Target, a DUF4907 domain-containing protein from Filimonas: MLLAVVSCKEQKKKESPDDLLPIELKLVQLGEGQWGYDIYVDHKMYIKQDRIPAVSGLHAFVSKEEAEKTGKLVVEKIKKGQVPALSKAEIQQLNITIK

Starting antibody Fv: VH: QVQLVESGGGVVQPGGSLRLSCAASGFDFDTFFMHWVRQVPGKGLEWVAIIWPTGRNKYYADSVQGRFTISRDNSKKTLFLRMNSLRAEDTAVYYCAKFDYGNSQRMYWGQGTLVTVSS VL: DIQMTQSPSTLSASVGDRVTITCRASQGVDVHLAWYQQKPGKAPKLLIYKADELESGVPSRFSGSGSGTEFTLTITSLQPEDFATYYCQQSLDLLTFGQGTKVEIK

The two are predicted to dock like this:
């Protein structure tokens, strides 16, 4: 099947000026054992993520390291010109704790 | 408060061209993906195009690829859709839209502007 | 491309009825699903985001459920203002919409 062909073609066509923008990941402590992240594009807040994406419920990241792993994946998607949504499979591959 | 106001719709003959505009306010337009979505009267919604914050990356639905061009002017907080080689099936209300990818995962859109393609 | 299919396409109901609308995705979309209400001549209005989160200002008679490939919008005790067309929309990969479900007065 070629269902992913459109997405793949769109992602590989050309170097994007958006790939050259400064993208900044800041980790945010929301409380004891509760973490999230903010992503800035061109020094302006673009994504505020206080909870683990793609899973049901309001679960903050339990550690700075898990929030950072997740935020870095989103940053890489932005740099590649991909939609910055994360799937449940991607969260599982990062071994993110869900309490 | 997010506000999106579309304009530039009208009646045009097949093969013609039209440019739609969308004035944005109430959010930091420069840093957000923007979309066009359309709705044929009496039918469902169809996603049309997406543009990245700097305006360089763009993707289109197969139905409009090669005929429509999405663009933005960040200094004027304005999104555009240039429509060339218009066909009767392009007759629709066109909505400008913003989608939040973080905590909320919500779409915001305006009231739309009607494009009618008829001979 | 992720296709969204709604059922039924049209539903006749009376004020006070419980109404259920189903949306199926061609591929799993996890919880990346929203429900919209649209009345003639107006833009769609967000009701539910993230599959089951009620948008601010939306009456509690609206609820969403589901994940993965199958989702449900439920209206308990239908009101006169709820006669409208309803759309589901996924946001995992770009944005695609269901074809709509028109809820009509019986």
């Amino acid at each position: 099947m070629l269902l992913a062909v459109v997405s793949c073609k769109e992602q590989k066509k050309k170097e994007s000026p958006d790939d050259l923008l400064p993208i900044e990941l800041k980790l945010v402590q929301l409380g004891e054992g509760q973490w999230g992240y903010d992503i800035y594009v061109d020094h302006k807040m673009y994504i505020k993520q206080d909870r683990i994406p793609a899973v049901s419920g309001l679960h903050a990241f339990v550690s700075k390291e898990e929030a950072e792993k997740t935020g870095k994946l989103v940053v890489e998607k932005i740099k590649k010109g991909q939609v910055p949504a994360l799937s449940k499979a991607e969260i599982q591959q990062l071994n993110i704790t869900i309490k | 408060q997010v506000q999106l106001v579309e304009s530039g719709g009208g009646v045009v003959q097949p093969g013609g061209s039209l440019r739609l505009s969308c004035a944005a306010s109430g959010f930091d337009f420069d840093t957000f993906f923007m979309h066009w979505v359309r709705q044929v009267p009496g039918k469902g919604l169809e996603w049309v195009a997406i543009i990245w914050p700097t305006g360089r990356n763009k993707y289109y639905a197969d139905s409009v690829q090669g005929r429509f061009t999405i663009s933005r002017d960040n200094s004027k907080k304005t999104l555009f859709l240039r429509m060339n080689s218009l066909r009767a099936e392009d007759t629709a209300v066109y909505y400008c839209a913003k989608f939040d990818y973080g905590n909320s995962q919500r779409m915001y859109w305006g009231q739309g502007t009607l494009v009618t393609v008829s001979s | 491309d992720i296709q969204m299919t709604q059922s039924p396409s049209t539903l006749s109901a009376s004020v006070g009825d419980r109404v259920t609308i189903t949306c199926r995705a061609s591929q799993g979309v996890d919880v990346h699903l929203a429900w919209y209400q649209q009345k003639p001549g107006k833009a769609p209005k967000l009701l539910i985001y993230k599959a089951d989160e009620l948008e601010s200002g939306v009456p509690s008679r609206f609820s969403g459920s589901g994940s993965g490939t199958e989702f449900t919008l439920t209206i308990t005790s239908l009101q006169p203002e709820d006669f409208a067309t309803y759309y589901c929309q996924q946001s995992l990969d770009l944005l695609t919409f269901g074809q709509g479900t028109k809820v009509e007065i019986k």

The site is mostly strand and loop. The heavy chain meets the target's K44 to D50 stretch, its G81 to P84 loop and residues around D18, while the light chain lies against target A54 and L86 to K88. Each chain is numbered sequentially, without an antibody numbering scheme. All structures and effects on binding are computed, and none is confirmed by experiment. Each round makes one or two swaps in the template, the best design so far.

Round 1 tries heavy-chain N103A, in CDR-H3, which is expected to hurt. The asparagine hydrogen-bonds to the side chain and backbone of target D50, rests against Q49 and D50, and pairs backbone to backbone with K48. Alanine has no polar side chain and only touches target R51. Losing that network probably explains the drop, despite a new bond from light-chain E53 to the target G57 backbone.

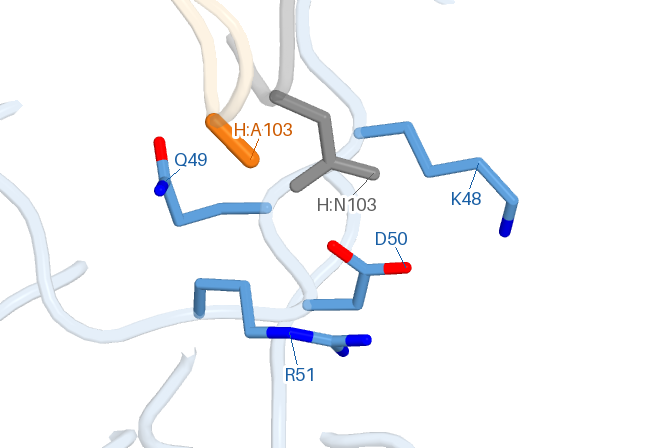
Heavy-chain N103A beside target K48 to R51, with the old side chain gray, the new one orange and target residues blue. Throughout, dashed lines are the polar contacts of just the one model drawn; the text follows the consensus of the predictions, so the two can differ.

Round 2 combines heavy-chain T54R and Y101V, and is expected to hurt badly. In the template, T54 of CDR-H2 hydrogen-bonds to target D18 and touches L21, while Y101 of CDR-H3 covers target V83 and P84. The variant has no reliable placement. Arginine may be too long or valine too small, but the effects cannot be separated.

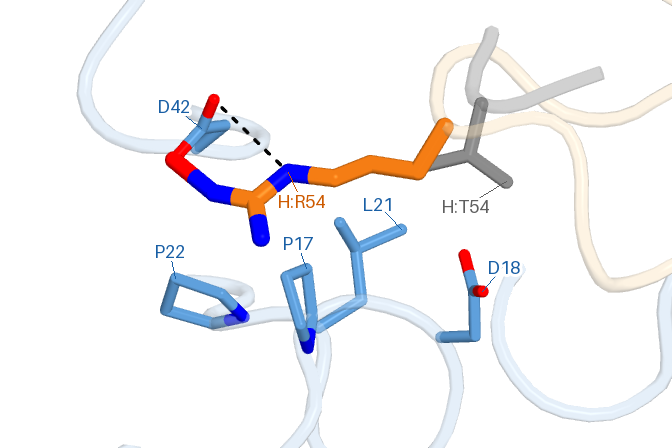
Heavy-chain T54R near target D18, L21 and D42.

In round 3, heavy-chain Y59L is expected to make little difference. The CDR-H2 tyrosine hydrogen-bonds to the backbone of target G81, and leucine makes no lasting contact, so that bond seems dispensable. The template keeps Y59.

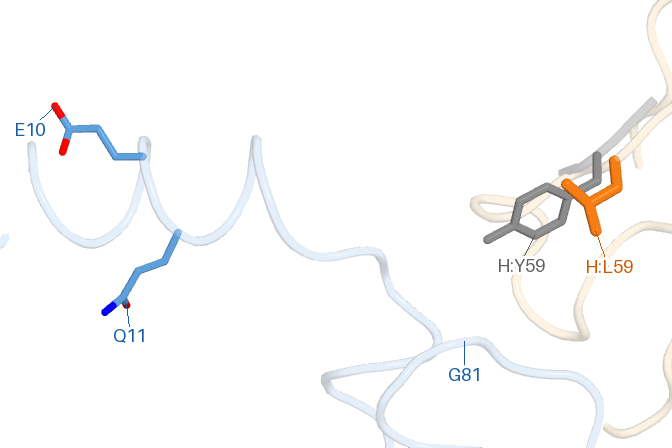
Heavy-chain Y59L with target E10, Q11 and G81.

Round 4 pairs heavy-chain N103F with light-chain L92D, and is expected to hurt severely. Phenylalanine cannot supply the asparagine's side-chain bonds to target D50, and aspartate puts a charge where the CDR-L3 leucine rests on target S87. The complex is too uncertain to show new contacts, and either swap could be responsible.

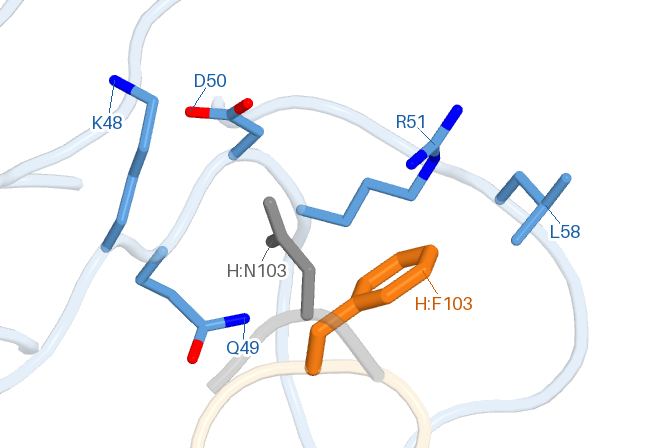
Heavy-chain N103F near target K48 to R51 and L58.

Heavy-chain P53R, in round 5, is expected to be neutral. The CDR-H2 proline only grazes target D18, whereas arginine reaches V41 and Y46 and hydrogen-bonds to the latter. However, heavy-chain F33 loses its hold on target Y46 and P84, which may cancel the gain. P53 stays.

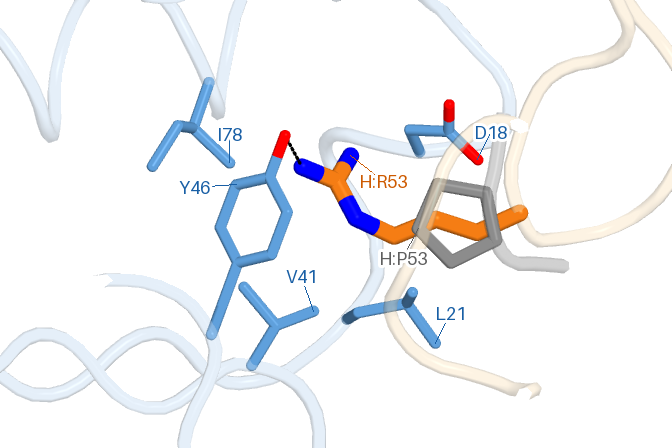
Heavy-chain P53R with target D18, V41 and Y46.

Round 6 makes heavy-chain Y101D alone, and it is expected to hurt greatly. The tyrosine ring lies on target V83 and P84, both nonpolar, and the aspartate variant cannot be placed with confidence. A short, charged side chain probably covers this patch poorly and is costly to bury.

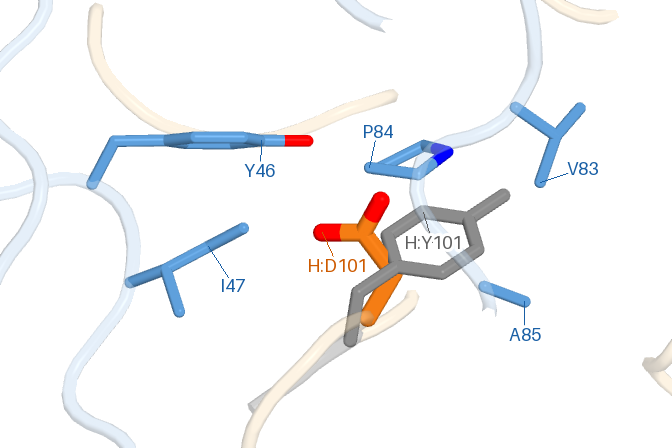
Heavy-chain Y101D laid onto the earlier design's pose, near target V83, P84 and A85.

In round 7, heavy-chain Y101F with N103D is expected to hurt. Phenylalanine keeps the ring that faces target V83 and P84 but drops the hydroxyl. Aspartate replaces a hydrogen-bond donor with a negative charge beside target D50, also an acid. Repulsion is plausible, but with two swaps and no dependable structure, the cause remains open.

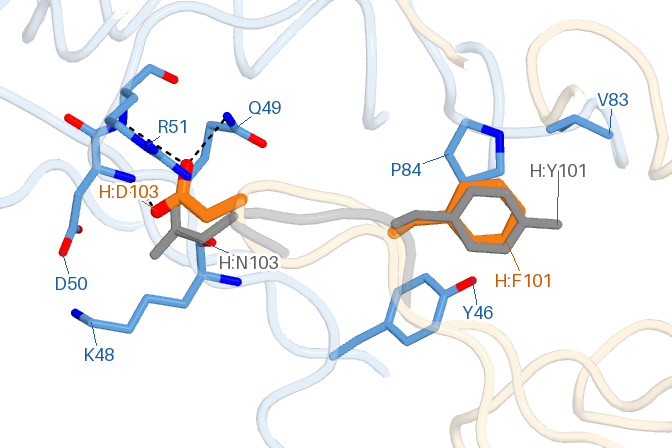
Heavy-chain Y101F and N103D with target K48 to R51, V83 and P84.

Round 8 brings heavy-chain G102S and N103S, together expected to hurt badly. G102 sits just within reach of target I47, K48 and Q49, where a side chain might crowd the loop. Serine at 103 may be too short to reproduce the bonds to target D50. Neither idea can be checked, because the variant's position is uncertain.

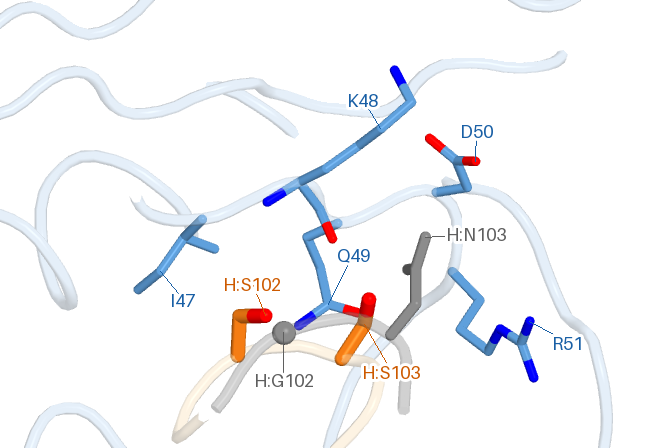
Heavy-chain G102S and N103S laid onto the earlier design's pose, beside target I47 to R51.

Heavy-chain N57V, in round 9, is expected to help. This CDR-H2 position gives up a hydrogen bond to target S16 and settles against G81 instead. Glycine leaves its backbone exposed, and a compact nonpolar group there appears to be worth more than the lost bond. V57 enters the template.

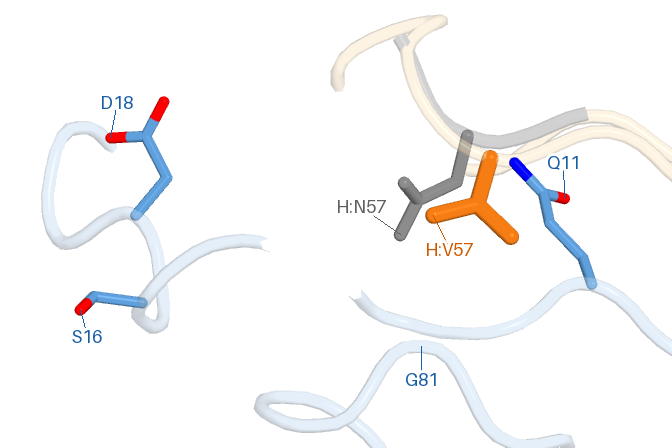
Heavy-chain N57V with target S16, D18 and G81.

Round 10 tries light-chain D30Y and L92I, which are expected to hurt considerably. D30, in CDR-L1, touches target K88 and bonds to its backbone. Tyrosine bonds to the target A54 backbone instead and spreads over A54, S87, K88 and I91, while isoleucine keeps leucine's contact with S87. Meanwhile, light-chain V31, H32 and E53 lose contact with target V55, A54 and L58, respectively. The larger ring may displace its neighbours, though its effect is not isolated.

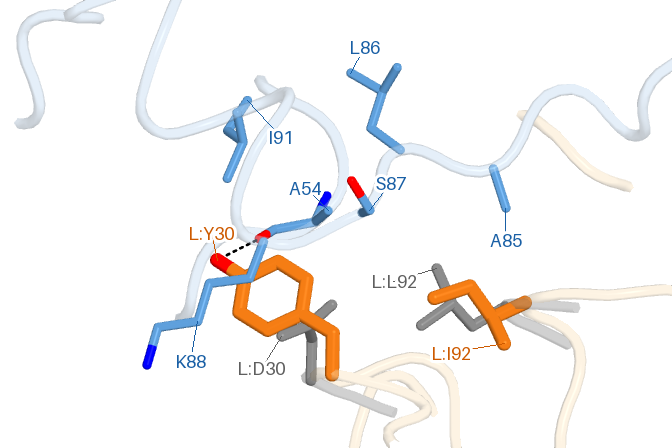
Light-chain D30Y and L92I with target A54, S87, K88 and I91.

Round 11 joins heavy-chain T31S to light-chain H32Y, and is expected to help greatly. In CDR-H1, threonine rests on target K44, whereas the smaller serine hydrogen-bonds to the M45 backbone. In CDR-L1, histidine touches target A54 and bonds to the L86 backbone. Tyrosine bonds to both backbones and lies against A54, A85 and L86, although light-chain L92 leaves target S87. Both new residues find backbone partners, so either may contribute, and both join the template.

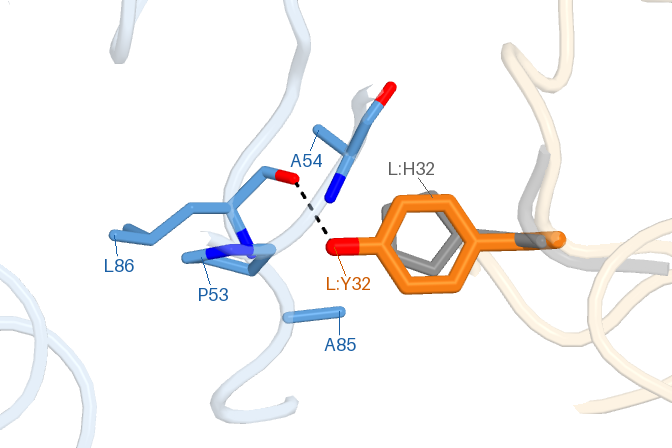
Light-chain H32Y with target P53, A54, A85 and L86.

In round 12, heavy-chain V57Y is expected to hurt. Valine touches only target G81, while tyrosine also reaches K80 and bonds to the K79 backbone. The antibody shifts, however. Light-chain L92 regains target S87, but heavy-chain W52 loses target Y46, and heavy-chain T54 loses its bonds to D18 and Y46. The ring seems too bulky for the existing fit, and V57 stays.

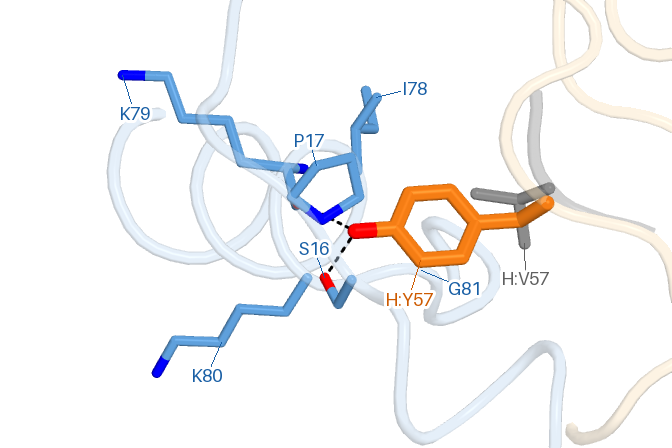
Heavy-chain V57Y near target K79, K80 and G81, with the old binder laid onto the new pose.

Round 13 makes heavy-chain W52F and S104D, a pair expected to help. The CDR-H2 tryptophan touches target Y46, Q82 and V83, and the smaller phenylalanine lies along G81, Q82 and V83. Neither residue at CDR-H3 position 104 makes a stable target contact, and heavy-chain T54 loses its bonds to target D18 and Y46. These contacts do not clearly explain the gain or assign it to one swap. The template takes both.

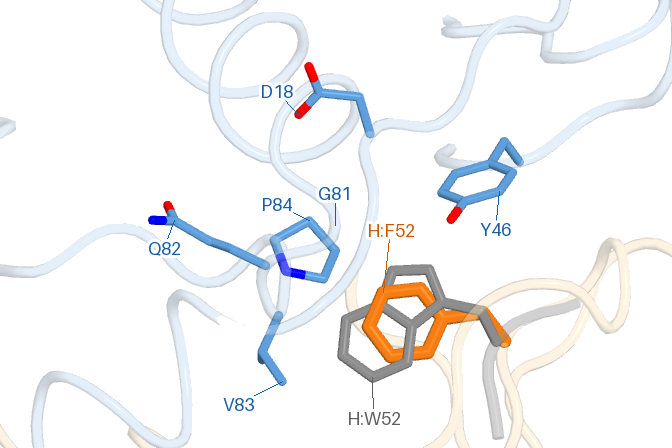
Heavy-chain W52F with target Y46 and G81 to P84.

Round 14, heavy-chain K58N, is expected to change little. Neither side chain at this CDR-H2 position engages the target, which fits the result, although heavy-chain N103 picks up a contact with target R51. K58 is retained.

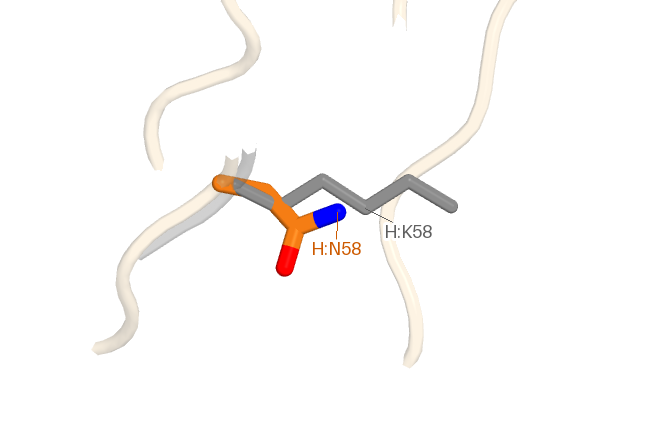
Heavy-chain K58N, with no target residue close enough to be drawn.

In round 15, light-chain D52E is expected to leave binding about the same. Both acids merely brush target S56 from CDR-L2. Elsewhere, bonds form to target K48, Q49 and I52, while heavy-chain N103 loses its bond to the D50 side chain and heavy-chain F52 leaves G81. These changes may balance out, and the template keeps D52.

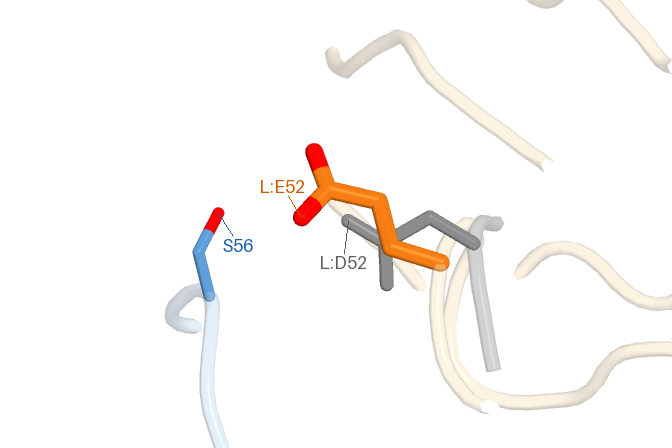
Light-chain D52E beside target S56.

The best design is the template from round 13, carrying heavy-chain T31S, W52F, N57V and S104D and light-chain H32Y. Its interface is modelled with confidence, and it is predicted to bind far better than the start.

Final Fv: VH: QVQLVESGGGVVQPGGSLRLSCAASGFDFDSFFMHWVRQVPGKGLEWVAIIFPTGRVKYYADSVQGRFTISRDNSKKTLFLRMNSLRAEDTAVYYCAKFDYGNDQRMYWGQGTLVTVSS VL: DIQMTQSPSTLSASVGDRVTITCRASQGVDVYLAWYQQKPGKAPKLLIYKADELESGVPSRFSGSGSGTEFTLTITSLQPEDFATYYCQQSLDLLTFGQGTKVEIK

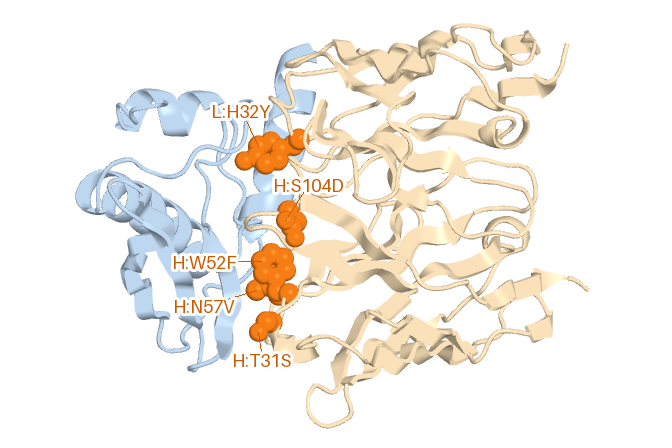
The final complex, with the target pale blue, the binder pale orange and the side chains that differ from the start as orange spheres.

For this target, the predictions favor a CDR-H3 with asparagine at heavy-chain 103, bonding along target K48 to R51, and tyrosine at 101, covering V83 to A85. Every variant that changes either is expected to hurt, although only N103A and Y101D are tested alone. Against target G81, heavy-chain 57 does best with compact, nonpolar valine. The favored design also places heavy-chain S31 and light-chain Y32 where they bond to the target backbone, and heavy-chain F52 along the G81 loop, each adopted as part of a pair. It retains heavy-chain D30 in a salt bridge with target K44, heavy-chain F33 on Y46 and P84, and light-chain D30 at K88.

Heavy-chain 53, 58 and 59 and light-chain 52 tolerate the swaps tried, without benefit. The predictions argue against an acid at heavy-chain 101, stripping the amide from 103, and a large ring at 57 or possibly light-chain 30, where new contacts come with losses among the neighbours.